A protein surface that mixes carboxylates with nonpolar side chains poses a problem of water. Its nonpolar groups are readily buried, but its charges give up their hydration only at a cost, which a binding partner has to repay. Here the surface belongs to a hemerythrin-like domain-containing protein from Sclerotiniaceae, and the binder is a 121-residue nanobody. All structures and binding effects described are computed, not measured.

Target sequence: MSQIAYIQELTIDFEQYHTNLVADLQRWDNAIDGTIGNRVFQTFCALNRLHFKIVFVERRKALIQHMSSLPAEARAELLSEYERLLELMYPMREWYETIRDDHRALQTARSNGDWETARELEEELDLEPGHA

Starting nanobody: QLQLVESGGGLVQAGGSMRLSCAASGTNILFIMGWHRQAPGKQRELVARIHIVATYYDDSVKGRFTISRDNTKNTVYLQMNSLKVEDTAVYYCAAAKPRSTTINTDKWNYWGQGTQVTVSS

The predicted pose of the binder on its target:
């Protein structure tokens, strides 16, 4: 594949991708409102979708980093654009992972009768005792 | 101790613009932050909320106000354009607990001291 063909394939519409990502995050955030059970489910769905987006961008970034056939300036610009996308997605992934992990820890504490841990998690998650 | 400190308020002419800033002291990332306002004789109301990049705006400010955050700082901003006299209020920065799971809530755990915005005709 020629240098021009690689640059064209790797140069997605970064501004449109960014706009679509922000719109997706807004839609997922709006869907999380509701009952505690639905919030956990919607957070899991959002994390799954975000995971695939992150993997796509990370794989592209890794490919570009090792693509010696690209001119150095084009490679640096492409890497910068993909990194901008990760700078948005990584904090959101951390948020969704925290919610998932805290709810799993709460369920485990309740199942084991560890009510002190359950109360601490309920307070940290701003939940009513025994809710969710 | 986590503290929220607002800056950027003051007097501005109707139709003008103003940018408010809110800096959070502390090491925890605040994922849910927002701006509220309280006009004289009225209840405090949510103006805008941000969850990392996802935003919400009250209908009265949509298209005129923009909430944003600096990913490298614990700082959130409110850009206010096309200001109206009815936007005159004390503006408060607020945040939920770092691990709160309630995104659309009236439980804001941290508050700034407020900054006065006065829009003259």
């Amino acid at each position: 594949m020629s240098q021009i063909a690689y640059i064209q394939e790797l140069t997605i519409d970064f501004e449109q991708y960014h706009t679509n990502l922000v719109a997706d995050l807004q839609r997922w955030d709006n869907a999380i409102d509701g009952t505690i059970g639905n919030r956990v489910f919607q957070t899991f769905c959002a994390l799954n979708r975000l995971h695939f987006k992150i993997v796509f961008v990370e794989r592209r970034k890794a490919l570009i980093q090792h693509m010696s056939s690209l001119p150095a300036e084009a490679r640096a610009e492409l890497l910068s654009e993909y990194e901008r996308l990760l700078e948005l997605m990584y904090p959101m992934r951390e948020w969704y992972e925290t919610i998932r992990d805290d709810h799993r820890a709460l369920q485990t504490a309740r199942s084991n009768g560890d009510w002190e841990t359950a109360r601490e998690l309920e307070e940290e998650l701003d939940l009513e005792p025994g809710h969710a | 101790q986590l503290q929220l400190v607002e800056s950027g308020g003051g007097l501005v002419q109707a139709g003008g613009s103003m940018r408010l800033s809110c800096a959070a002291s502390g090491t925890n990332i605040l994922f849910i932050m927002g701006w509220h306002r309280q006009a004289p004789g009225k209840q405090r109301e949510l103006v805008a909320r941000i969850h990392i990049v996802a935003t919400y705006y009250d209908d009265s400010v949509k298209g005129r106000f923009t909430i944003s955050r600096d990913n490298t700082k614990n700082t959130v901003y409110l850009q206010m354009n096309s200001l109206k006299v009815e936007d005159t209020a004390v503006y408060y920065c607020a945040a939920a607990k770092p691990r709160s799971t309630t995104i659309n809530t009236d439980k804001w755990n941290y508050w700034g001291q407020g900054t006065q915005v006065t829009v003259s005709s």

Numbering is sequential along each chain and follows no antibody scheme. Every mutation is in the binder, and each mutant is built on and compared with the working design, the best so far.

## Mutant 1

H51V+T55Q+R99Y+S100Y alters CDR2 and CDR3. Binder H51 hydrogen-bonds to target D29 and W95, and binder R99 forms a salt bridge with target D102; the other two positions make only glancing contact. If these mutations were made, binding would probably be compromised. No reliable pose emerges, though losing the partners of two carboxylates is a plausible cause.

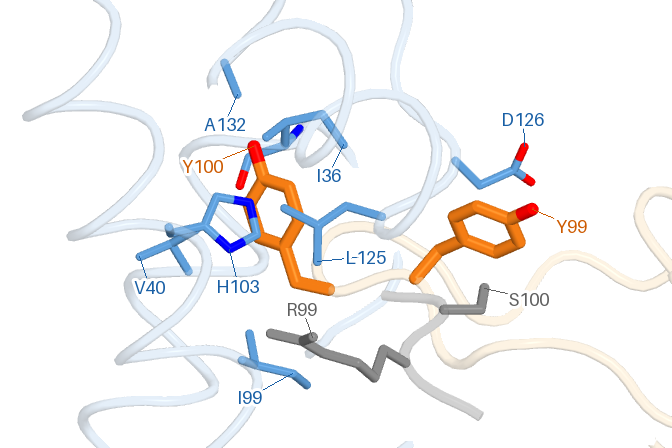
R99Y and S100Y overlaid on the earlier pose near target I99, H103 and D126, with old side chains gray, new ones orange and target residues blue. The close-ups each come from a single predicted structure, whose polar contacts are dashed; the text counts only contacts that most of the models share.

## Mutant 2

In A54L+I103R+N104S+K107R, the CDR2 alanine grazes target L25, Q26 and D29. In CDR3, the isoleucine rests on target D29 and I32, the asparagine hydrogen-bonds to target D33, and the lysine pairs with target D126. The combination is predicted to reduce affinity. Its placement is uncertain, but serine may be too short to keep the asparagine's bond.

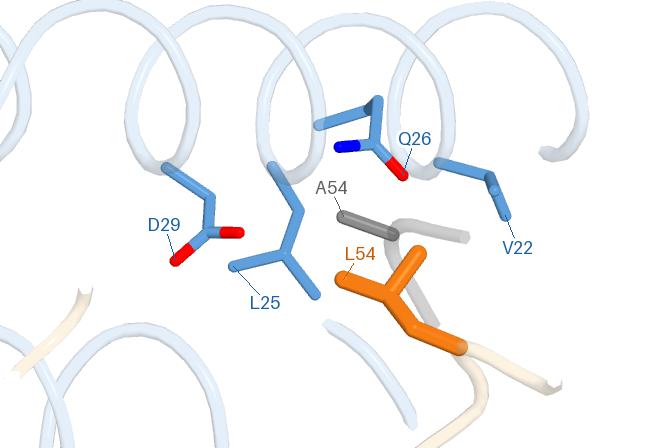
A54L beside target V22, L25, Q26 and D29.

## Mutant 3

F31L+R99K+S100R+I103L replaces a CDR1 ring lying against target E94 and W95, along with three CDR3 residues, including the partner of target D102. In the modelled complex, this is an affinity-reducing change. The new contacts are unresolved. Even conservative exchanges alter shape, and the flat faces of phenylalanine and arginine may be missed.

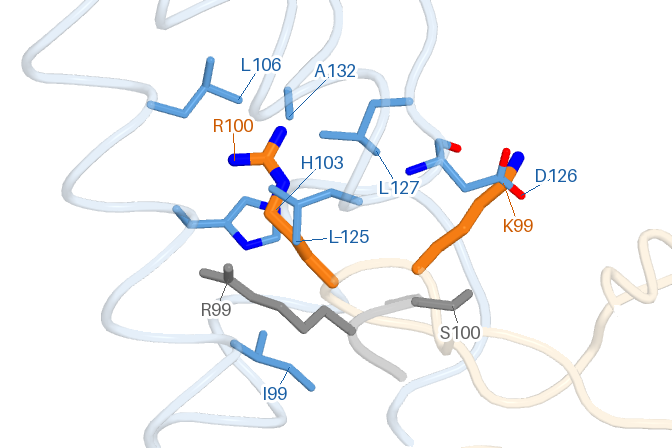
S100R and R99K overlaid on the earlier pose near target I99, H103 and D126.

## Mutant 4

I32T+V53L+R99G+I103L spans all three loops, at positions touching target W95, L88, D102 and D29, respectively. Its expected effect on binding is to reduce it. No dependable geometry is available, but threonine offers less nonpolar surface than isoleucine, and glycine cannot form a salt bridge.

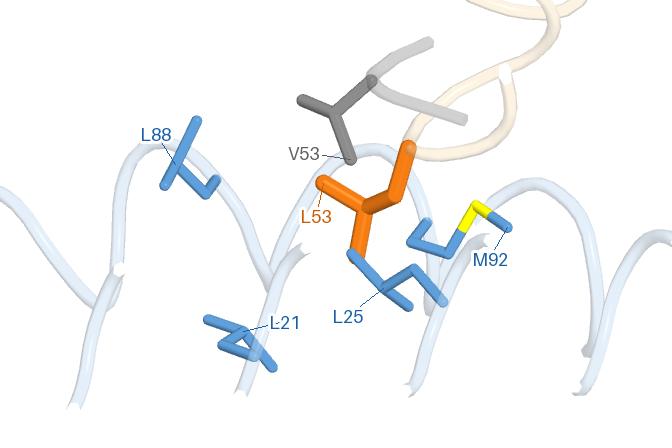
V53L overlaid on the earlier pose near target L21, L25, L88 and M92.

## Mutant 5

I29L+F31E+R99E+T101I changes two CDR1 residues near target E94, the arginine paired with target D102, and a threonine that hydrogen-bonds to target R39 and L125. Predicted affinity decreases, so the starting nanobody remains the working design. The pose is undetermined; repulsion between the two new glutamates and the acidic surface is a reasonable guess.

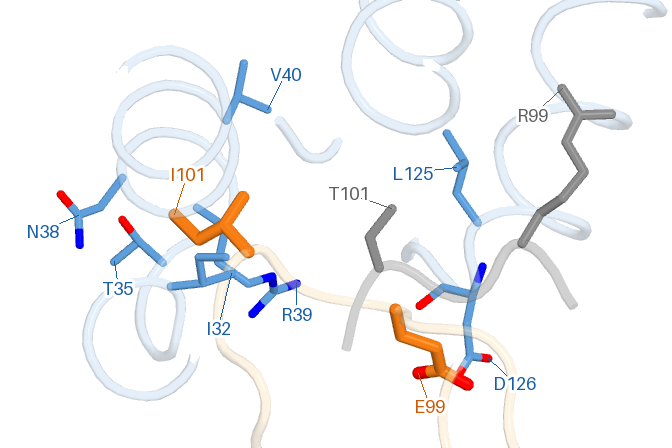
T101I and R99E overlaid on the earlier pose near target R39, L125 and D126.

## Mutant 6

A54L+Y56R+T101S+I103R replaces the lightly engaged CDR2 alanine and a nearby tyrosine with no stable partner. In CDR3 it exchanges the threonine bonded to target R39 and L125 and the isoleucine against target D29 and I32. With these mutations, binding would probably be greatly improved, and this becomes the working design.

The nanobody shifts. Its L54 lies against target L25, D29 and M92, and its S101 against target E123. Both new arginines form salt bridges with target D126, and binder R103 also bonds to the target backbone at D126 and L127. Elsewhere, binder T55, R99 and T102 gain polar links to target Q26, E124 and D126, respectively, while binder F31 leaves target E94 and W95, and binder H51 loses its bond to target D29.

Fuller nonpolar burial and better charge matching probably contribute, but no single mutation can be credited. A54L and I103R also appear in mutant 2, so their value apparently depends on what accompanies them.

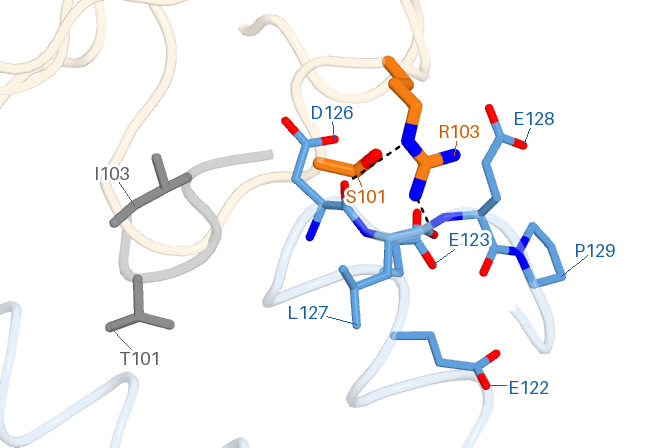
I103R and T101S near target E123, D126, L127 and E128, with the old binder overlaid on the new pose.

## Mutant 7

N28A removes a CDR1 amide that has no persistent contact with the target. The substitution is predicted to enhance affinity and is carried forward. Alanine makes no steady contact either. Elsewhere, binder R49 gains a salt bridge to target D126 and binder R99 settles against target W95 and E124, while the backbone of binder R103 loses a bond to target D126. The effect seems indirect, perhaps acting through loop conformation.

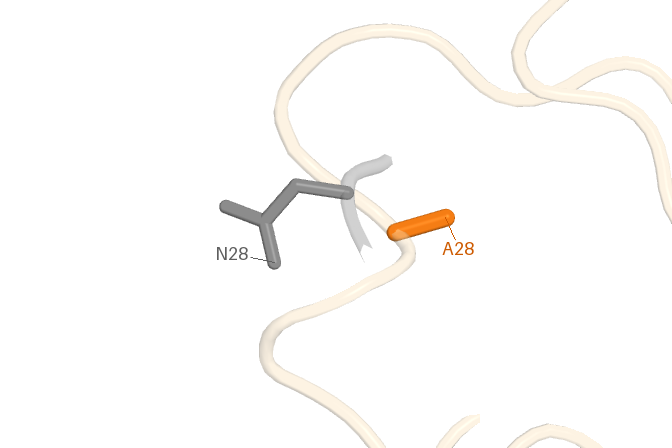
N28A, with no target residue close enough to draw.

## Mutant 8

I52L moves a methyl branch in a CDR2 side chain that rests on target P91 and M92. For the computed complex, this is a strongly affinity-reducing change. No trustworthy pose remains. Because the two residues are isomers of similar hydrophobicity, the site probably discriminates by shape.

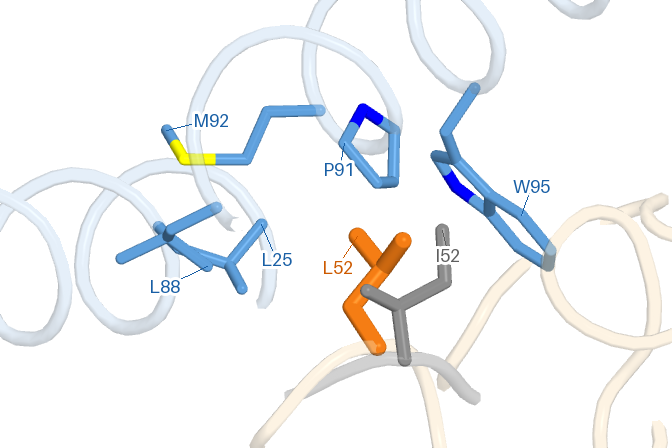
I52L among target L25, L88, P91, M92 and W95.

## Mutant 9

K107H replaces a CDR3 lysine that now forms a salt bridge with target E123. What this does to predicted binding is reduce it sharply. Histidine finds no lasting partner, and the pose shifts, creating a few contacts but breaking others, including that of binder R49 with target D126. Shorter and mostly uncharged at neutral pH, histidine is probably a poor substitute beside a carboxylate.

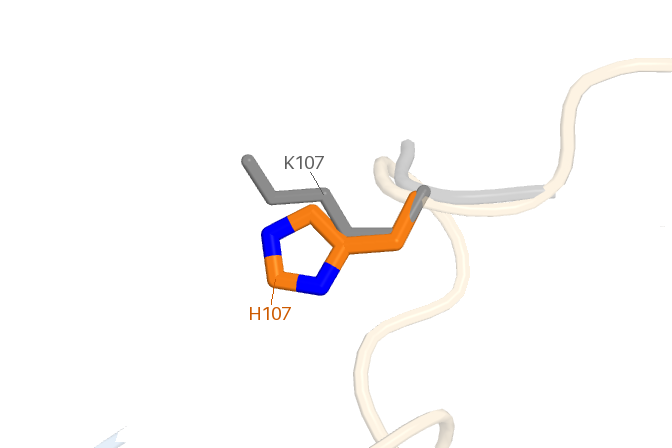
K107H, with the old binder overlaid on the new pose and no target residue near enough to draw.

## Mutant 10

S100G removes a CDR3 side chain at a position that only brushes target E123, E124 and D126. Relative to the working design, computed affinity decreases. Yet glycine gains a backbone-to-backbone hydrogen bond with target E124, and binder S101 gains a bond to target D126. These contacts do not explain the loss; a more flexible loop may cost more to order on binding.

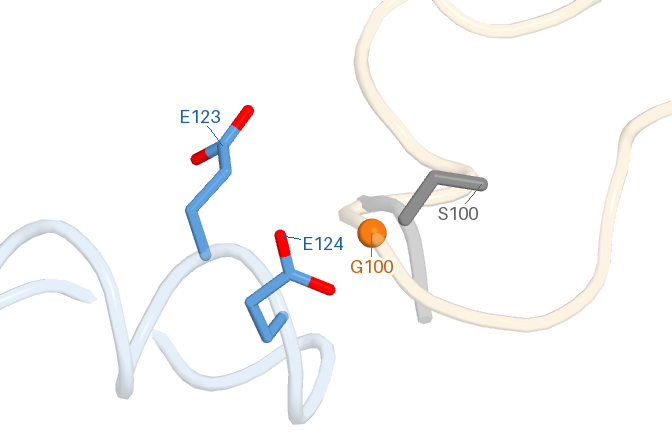
S100G beside target E123 and E124.

## Mutant 11

I52G+T55A+R99I+R103H changes the isoleucine against target P91 and M92, the threonine bonded to target Q26, and the arginines that engage target D102, E124 and D126. Were it made, binding would probably be severely compromised. The model cannot place this mutant reliably. Nonpolar contact, a hydroxyl and two positive charges are given up together, and their shares cannot be separated.

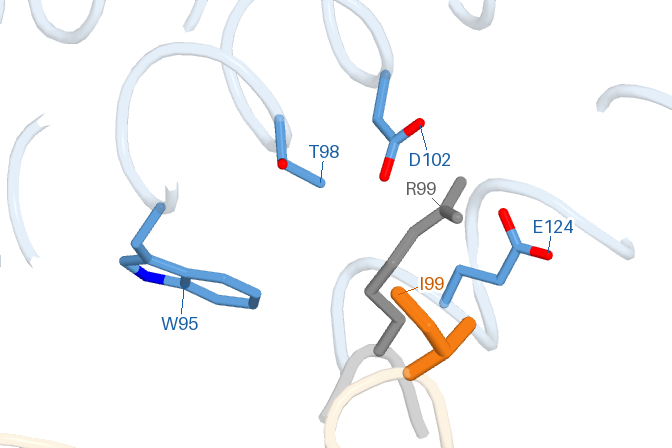
R99I overlaid on the earlier pose near target W95, T98, D102 and E124.

## Mutant 12

In L30I+K97S+S101N+T102Q, the first two positions have no steady partners, whereas binder S101 and T102 hydrogen-bond to target E123 and D126, respectively. The set is predicted to reduce affinity greatly. The pose moves: asparagine disengages, glutamine merely skims target E124, and binder R99 loses target D102, although binder K107 gains target D126. The longer amides may not fit where the loop approaches the target closely.

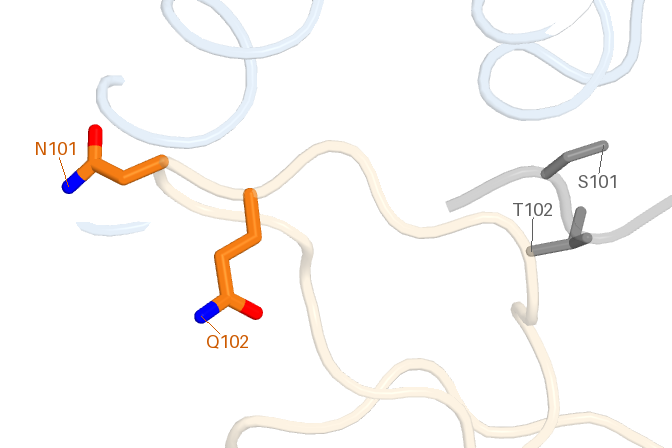
S101N and T102Q, with the old binder overlaid on the new pose and no target residue near enough to draw.

## Mutant 13

S101R alone changes the serine that sits against target E123, bonded backbone to backbone. In the modelled complex, it is a strongly affinity-reducing change. Arginine only grazes target E123 and E124, and binder R103 loses contact with target E128. Positive charge near acids is evidently not enough, and a small residue probably allows the backbones to meet.

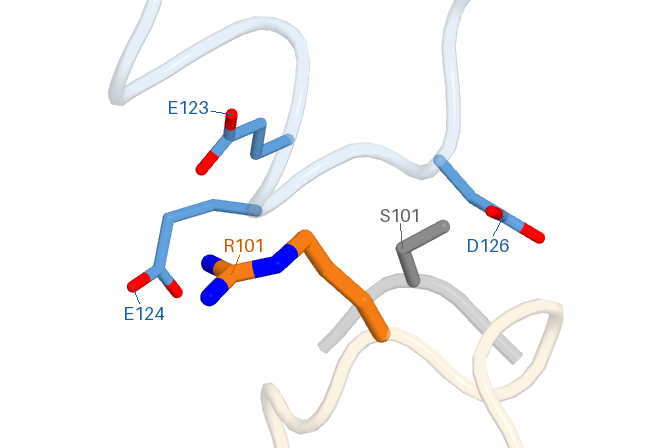
S101R beside target E123, E124 and D126.

## Mutant 14

V53M+R56H+S100K+R103M alters the valine against target V22 and L88, the lightly engaged CDR3 serine, and two arginines, the first now paired with target D29 and the second with target D126. Its expected effect is to reduce binding greatly. The geometry is unresolved, but one new lysine seems unlikely to replace two positioned charges, and methionine may crowd the valine's niche.

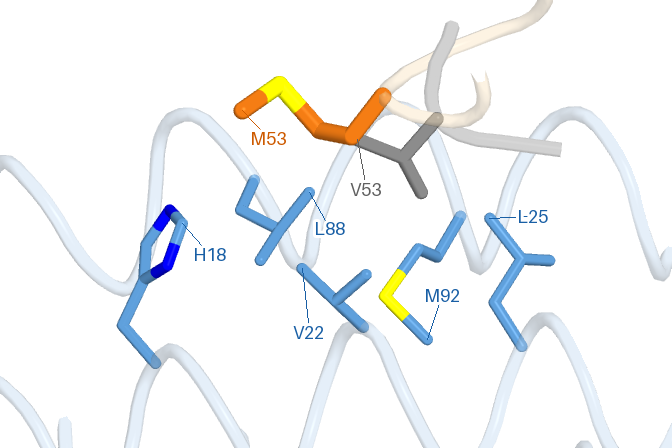
V53M among target H18, V22, L25, L88 and M92.

## Mutant 15

R49M+V53T+P98S+R99K changes the CDR2 arginine paired with target D126, the same valine, a proline at the edge of target W95, and the arginine bridging target D102 and E124. Predicted affinity decreases steeply, and no pose is convincing. Possible causes include the lost charge, a hydroxyl in a nonpolar patch and a looser CDR3.

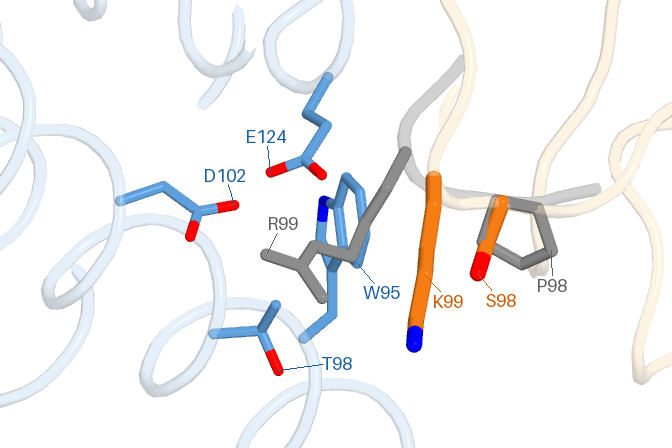
R99K and P98S overlaid on the earlier pose near target W95, T98, D102 and E124.

## Mutant 16

S101K+T102H+R103L+K107H replaces four CDR3 residues that together hold target E123, D126, L127 and E128. If these mutations were made, binding would probably be greatly weakened. In a shifted pose, all four new residues make only marginal contact, and binder R99 loses target W95, T98 and D102. The loop's interactions appear to support one another.

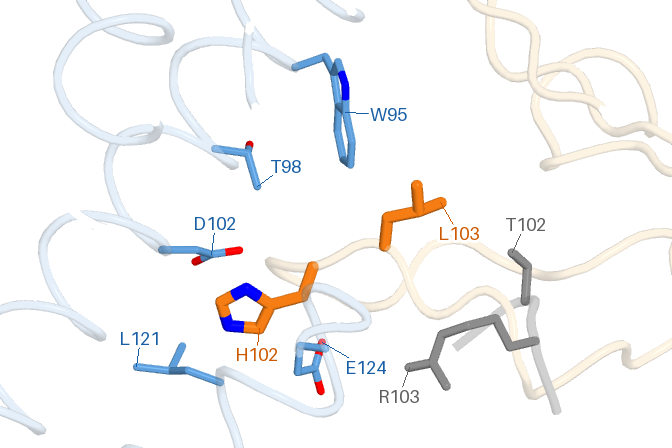
R103L and T102H near target D102, L121 and E124, with the old binder overlaid on the new pose.

## Mutant 17

S100A removes just the hydroxyl from the serine bordering target E123, E124 and D126. The substitution is predicted to reduce affinity greatly. Alanine has no stable contact, and binder R99 parts from target W95. These small changes hardly account for the size of the effect. Since glycine also fares worse, the hydroxyl may help to shape CDR3.

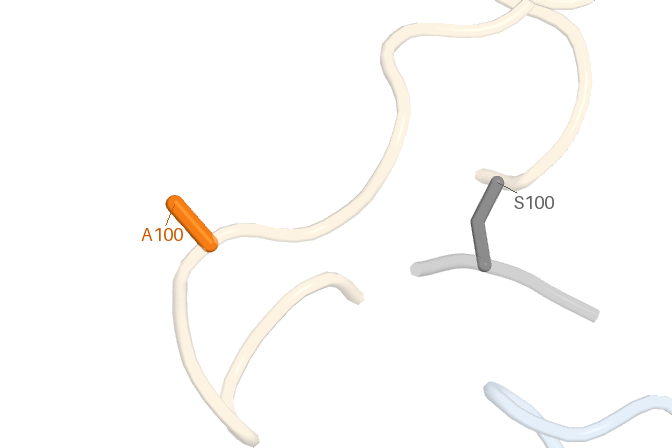
S100A, with the old binder overlaid on the new pose and no target residue near enough to draw.

## What the site asks of a binder

The best design is mutant 7, which carries N28A+A54L+Y56R+T101S+I103R. It is predicted to bind far better than the starting nanobody, through a confidently modelled interface.

Final sequence: QLQLVESGGGLVQAGGSMRLSCAASGTAILFIMGWHRQAPGKQRELVARIHIVLTRYDDSVKGRFTISRDNTKNTVYLQMNSLKVEDTAVYYCAAAKPRSSTRNTDKWNYWGQGTQVTVSS

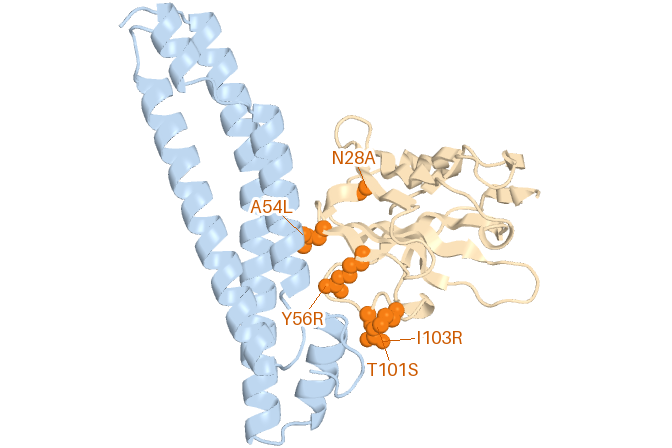
The whole final complex, with the target pale blue, the binder pale orange and side chains that differ from the start as orange spheres.

The predictions favor a binder with two kinds of surface. In CDR2, aliphatic I52, V53 and L54 cover the target's helical patch of V22, L25, L88, P91 and M92, while binder H51 meets target W95. At the rim, binder T55 hydrogen-bonds to target Q26.

The target's acids are met by long cationic side chains. Binder R49 and R103 pair with target D126, binder R56 with target D29, binder R99 with target D102 and E124, and binder K107 with target E123. Within CDR3, small hydroxyl-bearing residues are favored at positions 100 to 102, the last two lending backbone hydrogen bonds to target E123 and D126.

Single mutations give the firmest guidance, since the other preferences rest on contacts and grouped changes. They favor alanine over asparagine at binder position 28, and argue against leucine at 52, histidine at 107, arginine at 101 and removal of the hydroxyl at 100. On this target, the predictions favor charge where it can reach a partner without disturbing the loop, and caution even with residues that scarcely meet the surface.